A minibinder for a DUF2513 domain-containing protein

The site on this DUF2513 domain-containing protein from Rhodobacterales poses a problem of mixed chemistry. One face of a helix presents alanine, leucine and methionine side chains, with acidic and basic residues close by. A binder must cover the nonpolar surface while accommodating charges that are costly to remove from water.

Target sequence: MKRDDDYIRRMLLALELADDPYLAASQETNSMSASEVKKNYHIALLCDAGFMKRHSETRFRMTNQGHDYVLSIEDDGVWDQTKKSAAQVGGVALGLMKDIALGYVKQKLVGLGIPVE

Starting binder, 93 residues: QDDRLREEVLEELRKLRERIKDKPGDDDGLRRLVDSIERRYERLLKKASPEEAERIEKKVLKRLRELLVIIDPDDAEDDRDDRRRDRRRRRDQ

Predicted starting complex, target first:
């Protein structure tokens, strides 16, 4: 199963909007649906990247690094440019996705006349 | 006057809950996520000015539609491609 960066973005943005800070993984059974397998797999990838952290057996929260990533990719224009840049080299690590997205956010801030140090 | 966006939010919540029920297996986590988004939405609206309420409702509606893509990608794709259908028609001419 390949990492789905749009799936990650949509899930993290939805979780950020929610009142409860925890995303629940499905129990791992031989009867898991394809959707449940995909969700658990991407939670695991986010944990590996340091963007999510296990709280309990099935509950996971975003880390501060995860929140910073979500902030960098929240704008659709920034996200589209970030994906386009990553695709030119066949995909990149999530940490580099964040760095690319921050670059486009800085360009947008400069265009608005907001100083960036 | 802003009841239209609220009705759209409520309709998207209904769609999400219906699609979660239709999927095999127990995705209780997705159902709780949807319920938690609704609770946050209602809390934010109680303190919002009319302009703030419009911004909140537009953001919530967008996030619910994006969440629907995760749960039921076939249904959500029809709304995404409206602009691209105009380009296809120009090519055929």
């Amino acid at each position: 199963m390949k990492r789905d960066d749009d799936y990650i973005r949509r899930m993290l943005l939805a979780l950020e909007l929610a009142d409860d800070p925890y995303l629940a993984a499905s129990q791992e059974t031989n009867s898991m649906s394809a959707s449940e397998v995909k969700k658990n797999y991407h939670i695991a990838l986010l944990c590996d990247a340091g963007f999510m952290k296990r709280h309990s057996e099935t509950r996971f929260r975003m880390t501060n690094q995860g929140h910073d990533y979500v902030l960098s990719i929240e704008d659709d224009g920034v996200w589209d440019q970030t994906k386009k840049s990553a695709a030119q080299v066949g995909g990149v690590a999530l940490g580099l996705m964040k760095d690319i997205a921050l670059g486009y956010v800085k360009q947008k801030l400069v265009g608005l006349g907001i100083p960036v140090e | 006057q802003d009841d239209r966006l609220r009705e759209e939010v409520l309709e998207e919540l209904r769609k999400l809950r219906e699609r979660i029920k239709d999927k095999p297996g127990d995705d209780d986590g997705l159902r709780r996520l949807v319920d938690s988004i609704e609770r946050r939405y209602e809390r934010l609206l109680k303190k919002a000015s009319p302009e703030e309420a419009e911004r909140i409702e537009k953001k919530v509606l967008k996030r619910l539609r994006e969440l629907l893509v995760i749960i039921d990608p076939d249904d959500a794709e029809d709304d995404r491609d409206d602009r691209r259908r105009d380009r296809r028609r120009r090519r055929d001419q």

The binder lays its second and third helices across target residues Tyr7 to Asp20. Each trial mutates the template, the best design so far, and is compared with it. All structures and binding changes here are computational predictions, not experimental observations.

1. The pair p.Arg63Val/p.Val69Gly ranks far lower than the starting design. In the binder's third helix, Arg63 lies against target Leu13 and Leu17 and forms a salt bridge with target Glu74. Valine touches target Ala14 and Leu17 but cannot pair with the acid. Glycine, a poor helix former, gives up the contact of Val69 with target Arg10, and the binder shifts on the site.

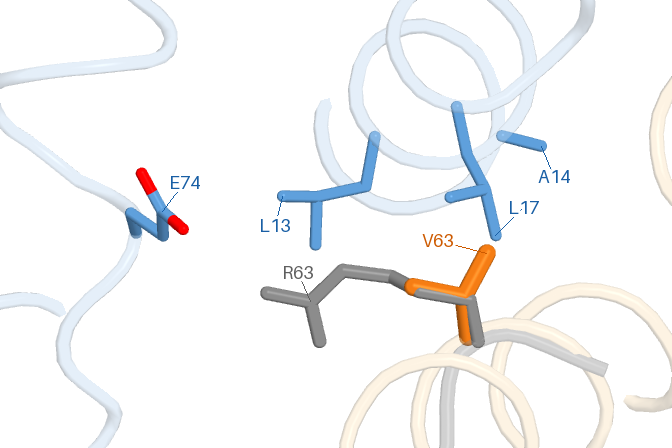
The p.Arg63Val site with target Leu13, Ala14, Leu17 and Glu74, showing the old side chain in gray, the new one in orange and target residues in blue. Only one of the repeated predictions is pictured each time, with dashes for its possible hydrogen bonds; a bond that most other predictions lack is treated as absent in the text.

2. The predicted effect of p.Leu67Phe/p.Ile70Met is positive. Both third-helix positions keep their partners: Phe67 covers target Ala14, and Met70 meets target Tyr7, Arg10 and Met11. A broad ring and a flexible chain may fit this surface more closely, although their contributions cannot be separated. Elsewhere, binder Leu30 gains contact with target Lys39, and binder Arg40 hydrogen-bonds to the backbone of target Glu16. This design becomes the template.

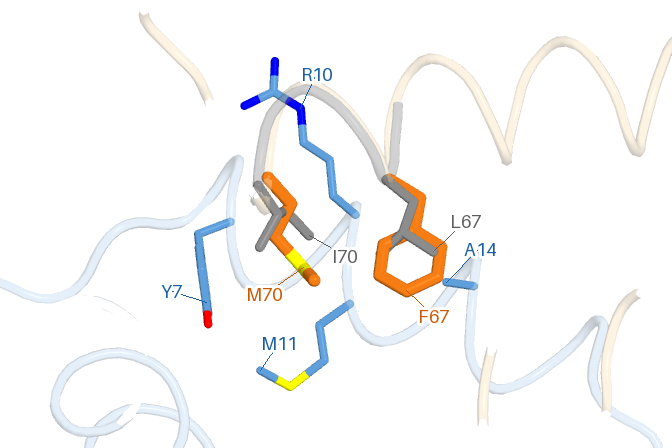
The mutations p.Leu67Phe/p.Ile70Met with target Tyr7, Arg10, Met11 and Ala14.

3. With p.Leu30Val/p.Ser36Lys, the design scores far below the template. In the binder's second helix, Leu30 rests on target Lys39, while Ser36 sits against target Ala18 and hydrogen-bonds to the backbone of target Asp19 and Asp20. Lysine may be too long for that close approach, and valine too short for its partner, but no reliable complex emerges to confirm either idea.

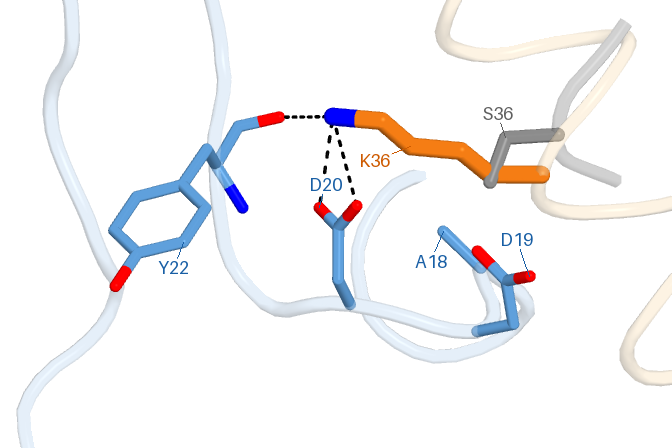
The p.Ser36Lys site with target Ala18, Asp19, Asp20 and Tyr22.

4. The combination p.Arg40Leu/p.Arg43His is predicted to be severely damaging. In the template, these second-helix arginines attend to the target's acidic stretch: Arg40 bonds to the Glu16 backbone and leans on Ala18 and Asp19, and Arg43 forms a salt bridge with Asp19. Neither leucine nor a mostly neutral histidine offers the same reach and charge, which may be why the variant has no well-defined placement.

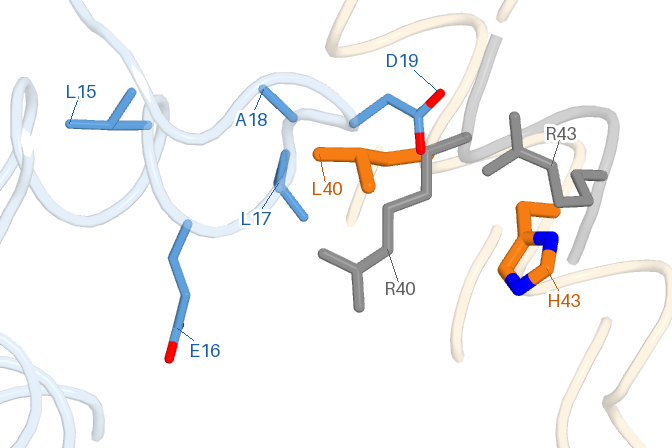
The p.Arg40Leu/p.Arg43His variant laid onto the template's pose, with target Leu15 to Asp19.

5. Introducing p.Arg43Tyr/p.Arg63Tyr ranks the design much lower. Binder Arg43 pairs with target Asp19, and in this template binder Arg63 bridges target Glu16 and Glu74 while bonding to the backbone of target Leu13. Tyrosine can donate a hydrogen bond but supplies no positive charge for these acids. The variant's binding mode is uncertain.

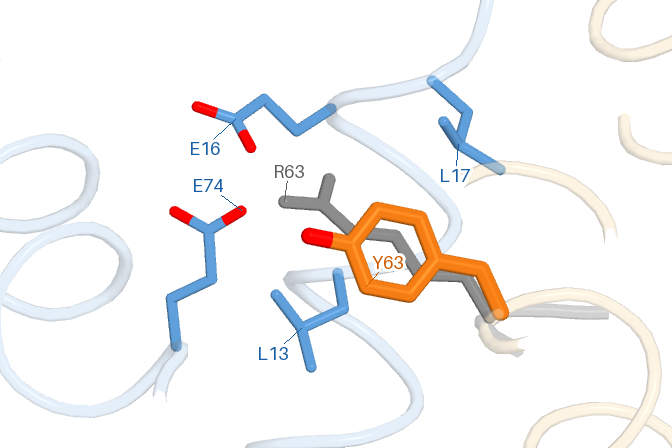
The p.Arg63Tyr site, laid onto the template's pose, with target Leu13, Glu16, Leu17 and Glu74.

6. For p.Leu33Ile/p.Glu66Ile, the predicted effect is strongly negative. Leu33, in the binder's second helix, covers target Ala14 and Leu15; Glu66, in the third, forms a salt bridge with target Arg10. Isoleucine branches next to the backbone, so it may fit either position awkwardly, and it cancels the charge at 66. Without a dependable model of the complex, the cause stays open.

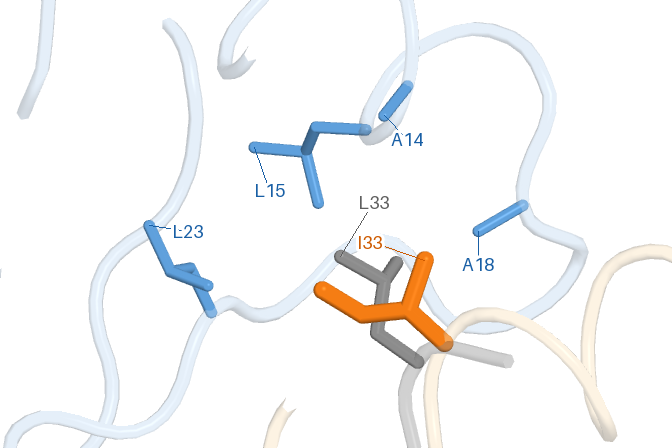
The p.Leu33Ile site with target Ala14, Leu15, Ala18 and Leu23.

7. The double mutation p.Lys23Leu/p.Lys62Glu scores well below the template and yields no trustworthy pose. Lys23, in the binder's first helix, only grazes target Ser35, whereas Lys62, in the third, pairs with target Asp76. Turning that attraction into repulsion is the more obvious suspect, though it is not tested alone.

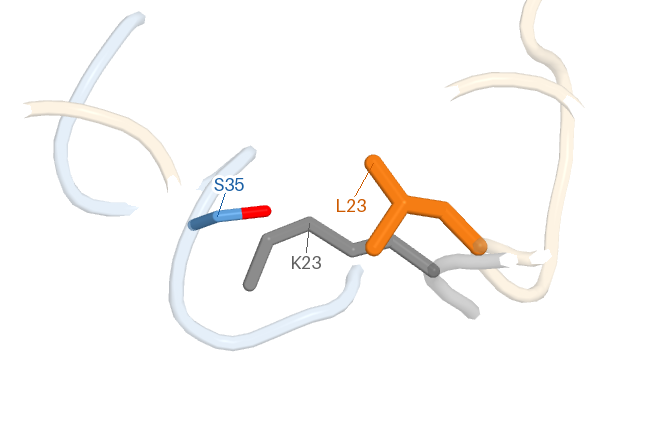
The p.Lys23Leu site, laid onto the template's pose, with target Ser35.

8. Pairing p.Lys23Ile/p.Arg63Met is also predicted to be highly damaging, and the binder finds no settled position. Binder Lys23 has only its marginal contact with target Ser35 to lose. Methionine could mimic the hydrocarbon stem of Arg63 against target Leu13 and Leu17, but not its salt bridges to target Glu16 and Glu74, suggesting that length alone is insufficient.

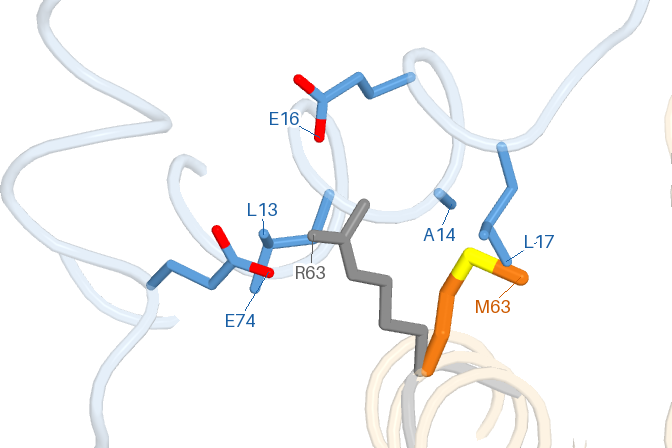
The p.Arg63Met site, laid onto the template's pose, with target Leu13, Ala14, Glu16, Leu17 and Glu74.

9. The variant p.Ser36Lys/p.Val69Leu ranks lower. Binder Leu69 touches target Arg10 as valine does. Binder Lys36 gains a salt bridge with target Asp20, but the serine's contact with target Ala18 and its hydrogen bonds to the Asp19–Asp20 backbone disappear. An exposed ion pair is probably a poor exchange for that close fit.

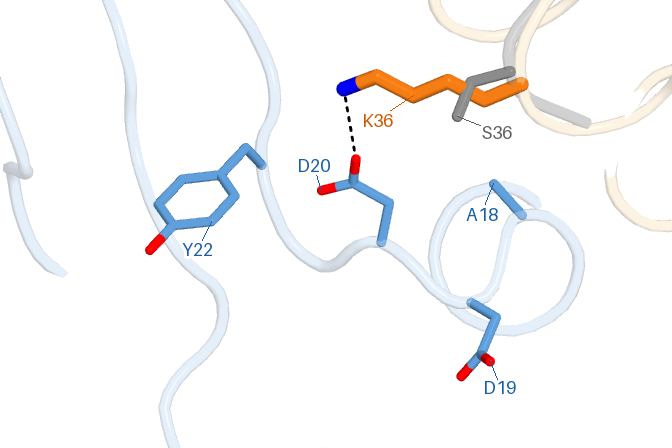
The p.Ser36Lys site with target Ala18, Asp19, Asp20 and Tyr22.

10. A large negative effect is predicted for p.Leu33Met/p.Phe67Trp. Binder Met33 keeps target Ala14 and Leu15 and reaches target Leu23, while binder Trp67 stays on Ala14. Binder Lys23 gains a hydrogen bond to target Ser35, but binder Leu30 and Val69 leave target Lys39 and Arg10, respectively. Extra bulk over Ala14 may disturb the fit around it.

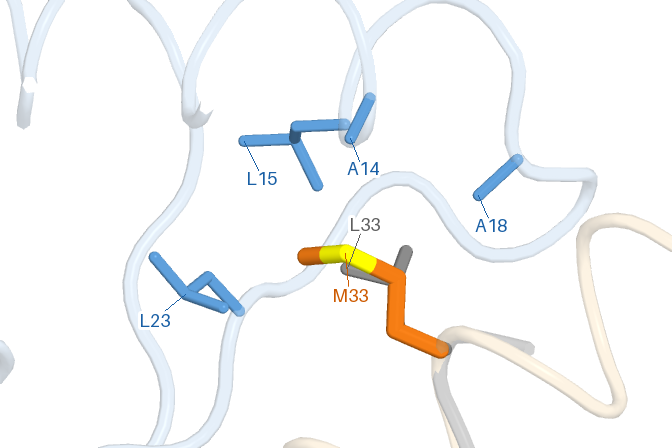
The p.Leu33Met site with target Ala14, Leu15, Ala18 and Leu23.

11. With p.Leu30Met/p.Leu33Gln, the design ranks far lower. Binder Met30 fails to hold target Lys39, and Gln33 merely brushes the Ala14–Leu15 patch that leucine covers, a nonpolar surface ill suited to an amide. The salt bridge from binder Asp27 to target Lys39 also goes, as does the packing of binder Glu66 on target Arg10.

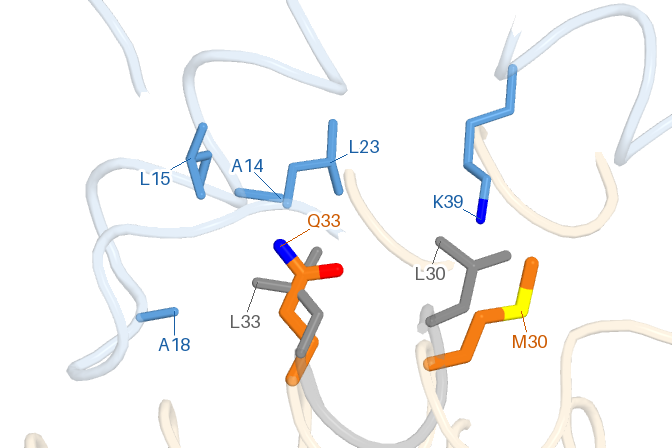
The mutations p.Leu30Met/p.Leu33Gln with target Ala14, Leu15, Ala18, Leu23 and Lys39.

12. The mutations p.Glu66Leu/p.Phe67Val score far below the template. Binder Leu66 still lies on target Arg10, without the salt bridge, and Val67 still touches target Ala14, with a much smaller side chain than phenylalanine. Either the lost charge or the thinner coverage could be responsible; this trial cannot distinguish them.

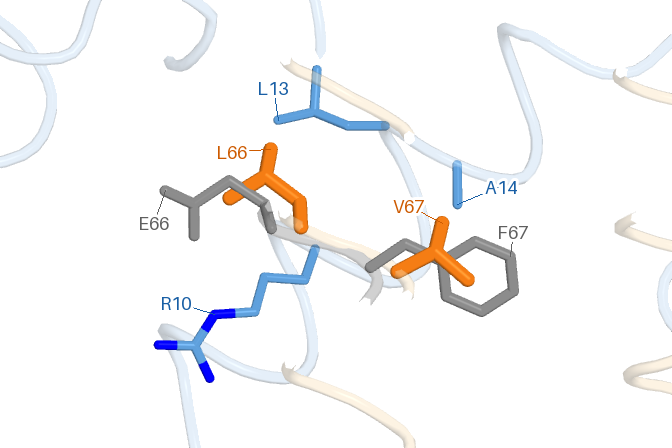
The mutations p.Glu66Leu/p.Phe67Val with target Arg10, Leu13 and Ala14.

13. The prediction for p.Leu33Ala/p.Lys59Arg is strongly negative, with no convincing bound arrangement. Lys59, in the binder's third helix, scarcely reaches target Glu74 in the template, and arginine preserves its charge. Trimming binder Leu33 to a methyl group is the likelier cause, since it would uncover target Ala14 and Leu15.

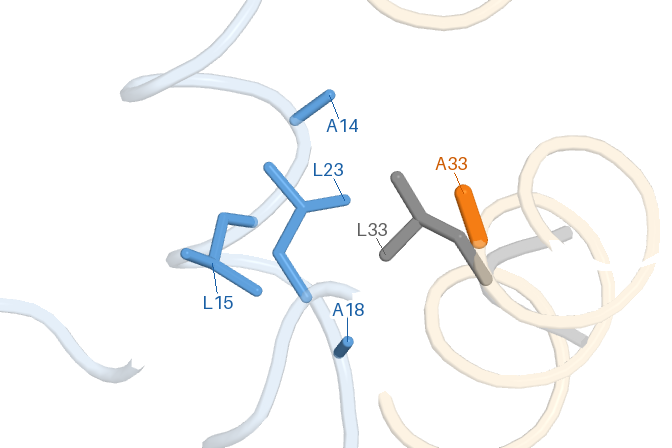
The p.Leu33Ala site, laid onto the template's pose, with target Ala14, Leu15, Ala18 and Leu23.

14. The pair p.Pro24Thr/p.Glu66Leu is predicted to be advantageous. In the loop after the binder's first helix, Pro24 makes only glancing contact with target Ser33; Thr24 forms a backbone-mediated hydrogen bond with that serine and rests on target Ser35. Binder Leu66 lies against target Arg10, presumably along its hydrocarbon stem, and binder Lys62 gains a bond to the backbone of target Glu74. The Glu66 salt bridge is dispensable here, which casts suspicion on Val67 in trial 12. Both mutations enter the template.

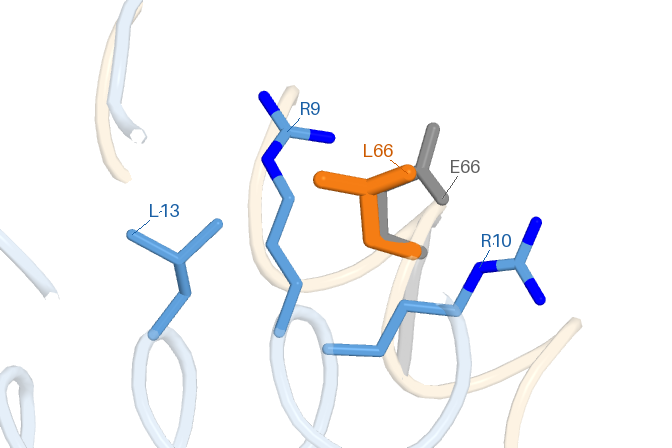
The p.Glu66Leu site with target Arg9, Arg10 and Leu13.

15. Against the new template, p.Leu30Phe/p.Arg63His ranks much lower and cannot be placed with confidence. A rigid ring replaces the binder leucine on target Lys39. Histidine at 63 is probably too short and too weakly charged to bridge target Glu16 and Glu74, in keeping with the earlier replacements of this arginine.

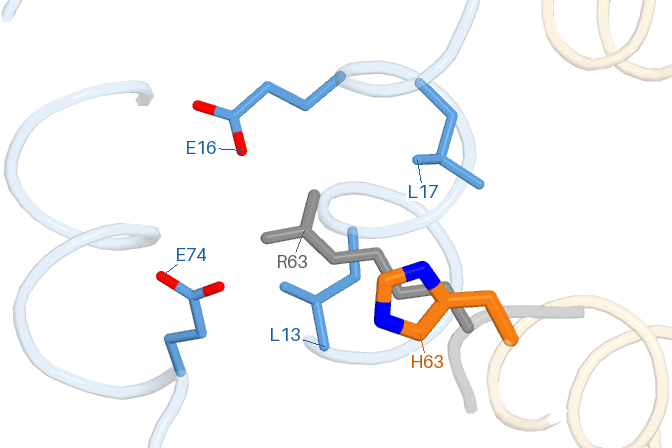
The p.Arg63His site, laid onto the template's pose, with target Leu13, Glu16, Leu17 and Glu74.

16. The combination p.Leu16Ile/p.Asp27Asn is predicted to be very damaging. Position 16, in the binder's first helix, has no lasting target contact either way. In the loop, Asn27 keeps the hydrogen bond to target Ser26 and avoids repelling target Glu36, but reduces the salt bridge with target Lys39 to a hydrogen bond. Binder Leu30 also leaves Lys39, and binder Arg32 approaches the like-charged target Arg59. The acid may anchor this edge, though an effect of Ile16 on the fold remains possible.

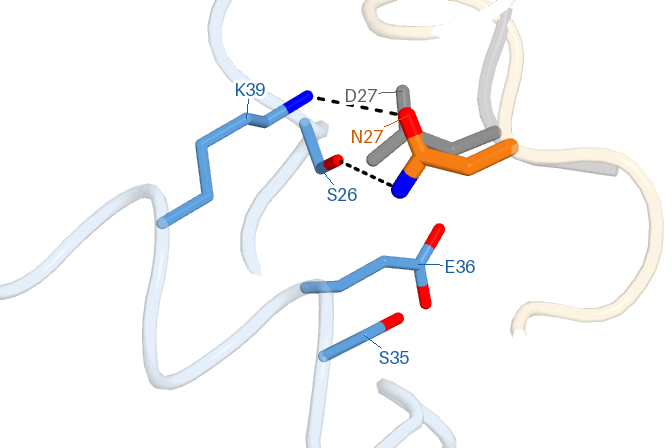
The p.Asp27Asn site with target Ser26, Ser35, Glu36 and Lys39.

17. The design carrying p.Ile37His/p.Leu66Asn scores far below the template. In the binder's second helix, His37 keeps isoleucine's contacts with target Ala14, Leu17 and Ala18 and adds a hydrogen bond to the Ala14 backbone. Binder Asn66 hydrogen-bonds to target Arg10 instead of packing on it, while binder Arg40 loses target Glu16 and Ala18. The new bonds apparently do not repay the burial of polar groups and these lost contacts.

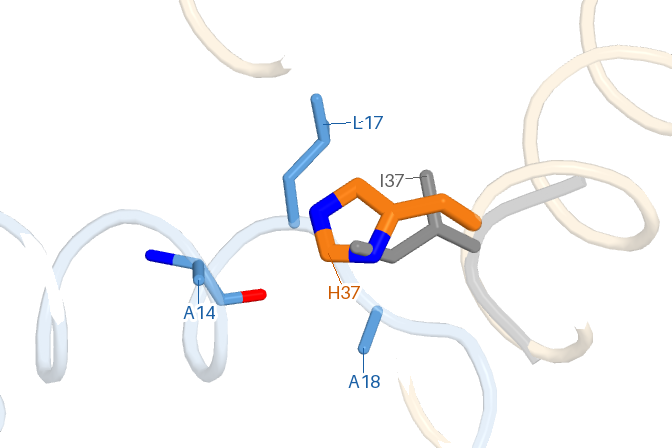
The p.Ile37His site with target Ala14, Leu17 and Ala18.

The best design comes from trial 14. It carries p.Pro24Thr/p.Glu66Leu/p.Leu67Phe/p.Ile70Met, ranks higher than the starting design and has a confidently predicted interface.

Final sequence: QDDRLREEVLEELRKLRERIKDKTGDDDGLRRLVDSIERRYERLLKKASPEEAERIEKKVLKRLRLFLVMIDPDDAEDDRDDRRRDRRRRRDQ

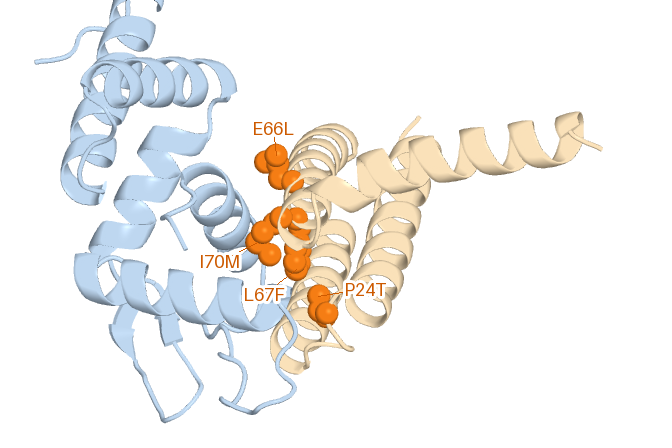
The whole final complex, with the target in pale blue, the binder in pale orange and side chains that differ from the start as orange spheres.

Because every trial combines mutations, preferences at single positions remain inferences. The predictions favor a nonpolar center around target Ala14, built from binder Leu33, Ile37 and Phe67, with Val60 on target Leu17 and Leu66, Val69 and Met70 around target Arg10. Shape appears to matter: smaller, larger, differently branched and polar replacements at 33 all occur in lower-ranking designs, as do valine and tryptophan at 67.

Around that center, the predictions favor matched charges. Binder Arg63 serves target Glu16 and Glu74, binder Arg40 and Arg43 flank target Asp19, binder Lys62 meets target Asp76, and binder Asp27, assisted by Leu30, holds target Lys39. Small polar residues suit the close approaches, with binder Ser36 at the target's Asp19–Asp20 backbone and binder Thr24 near target Ser33. The changes to avoid are neutralizing or reversing these charges, lengthening residue 36, and placing polar groups in the nonpolar center, even when they offer a new hydrogen bond.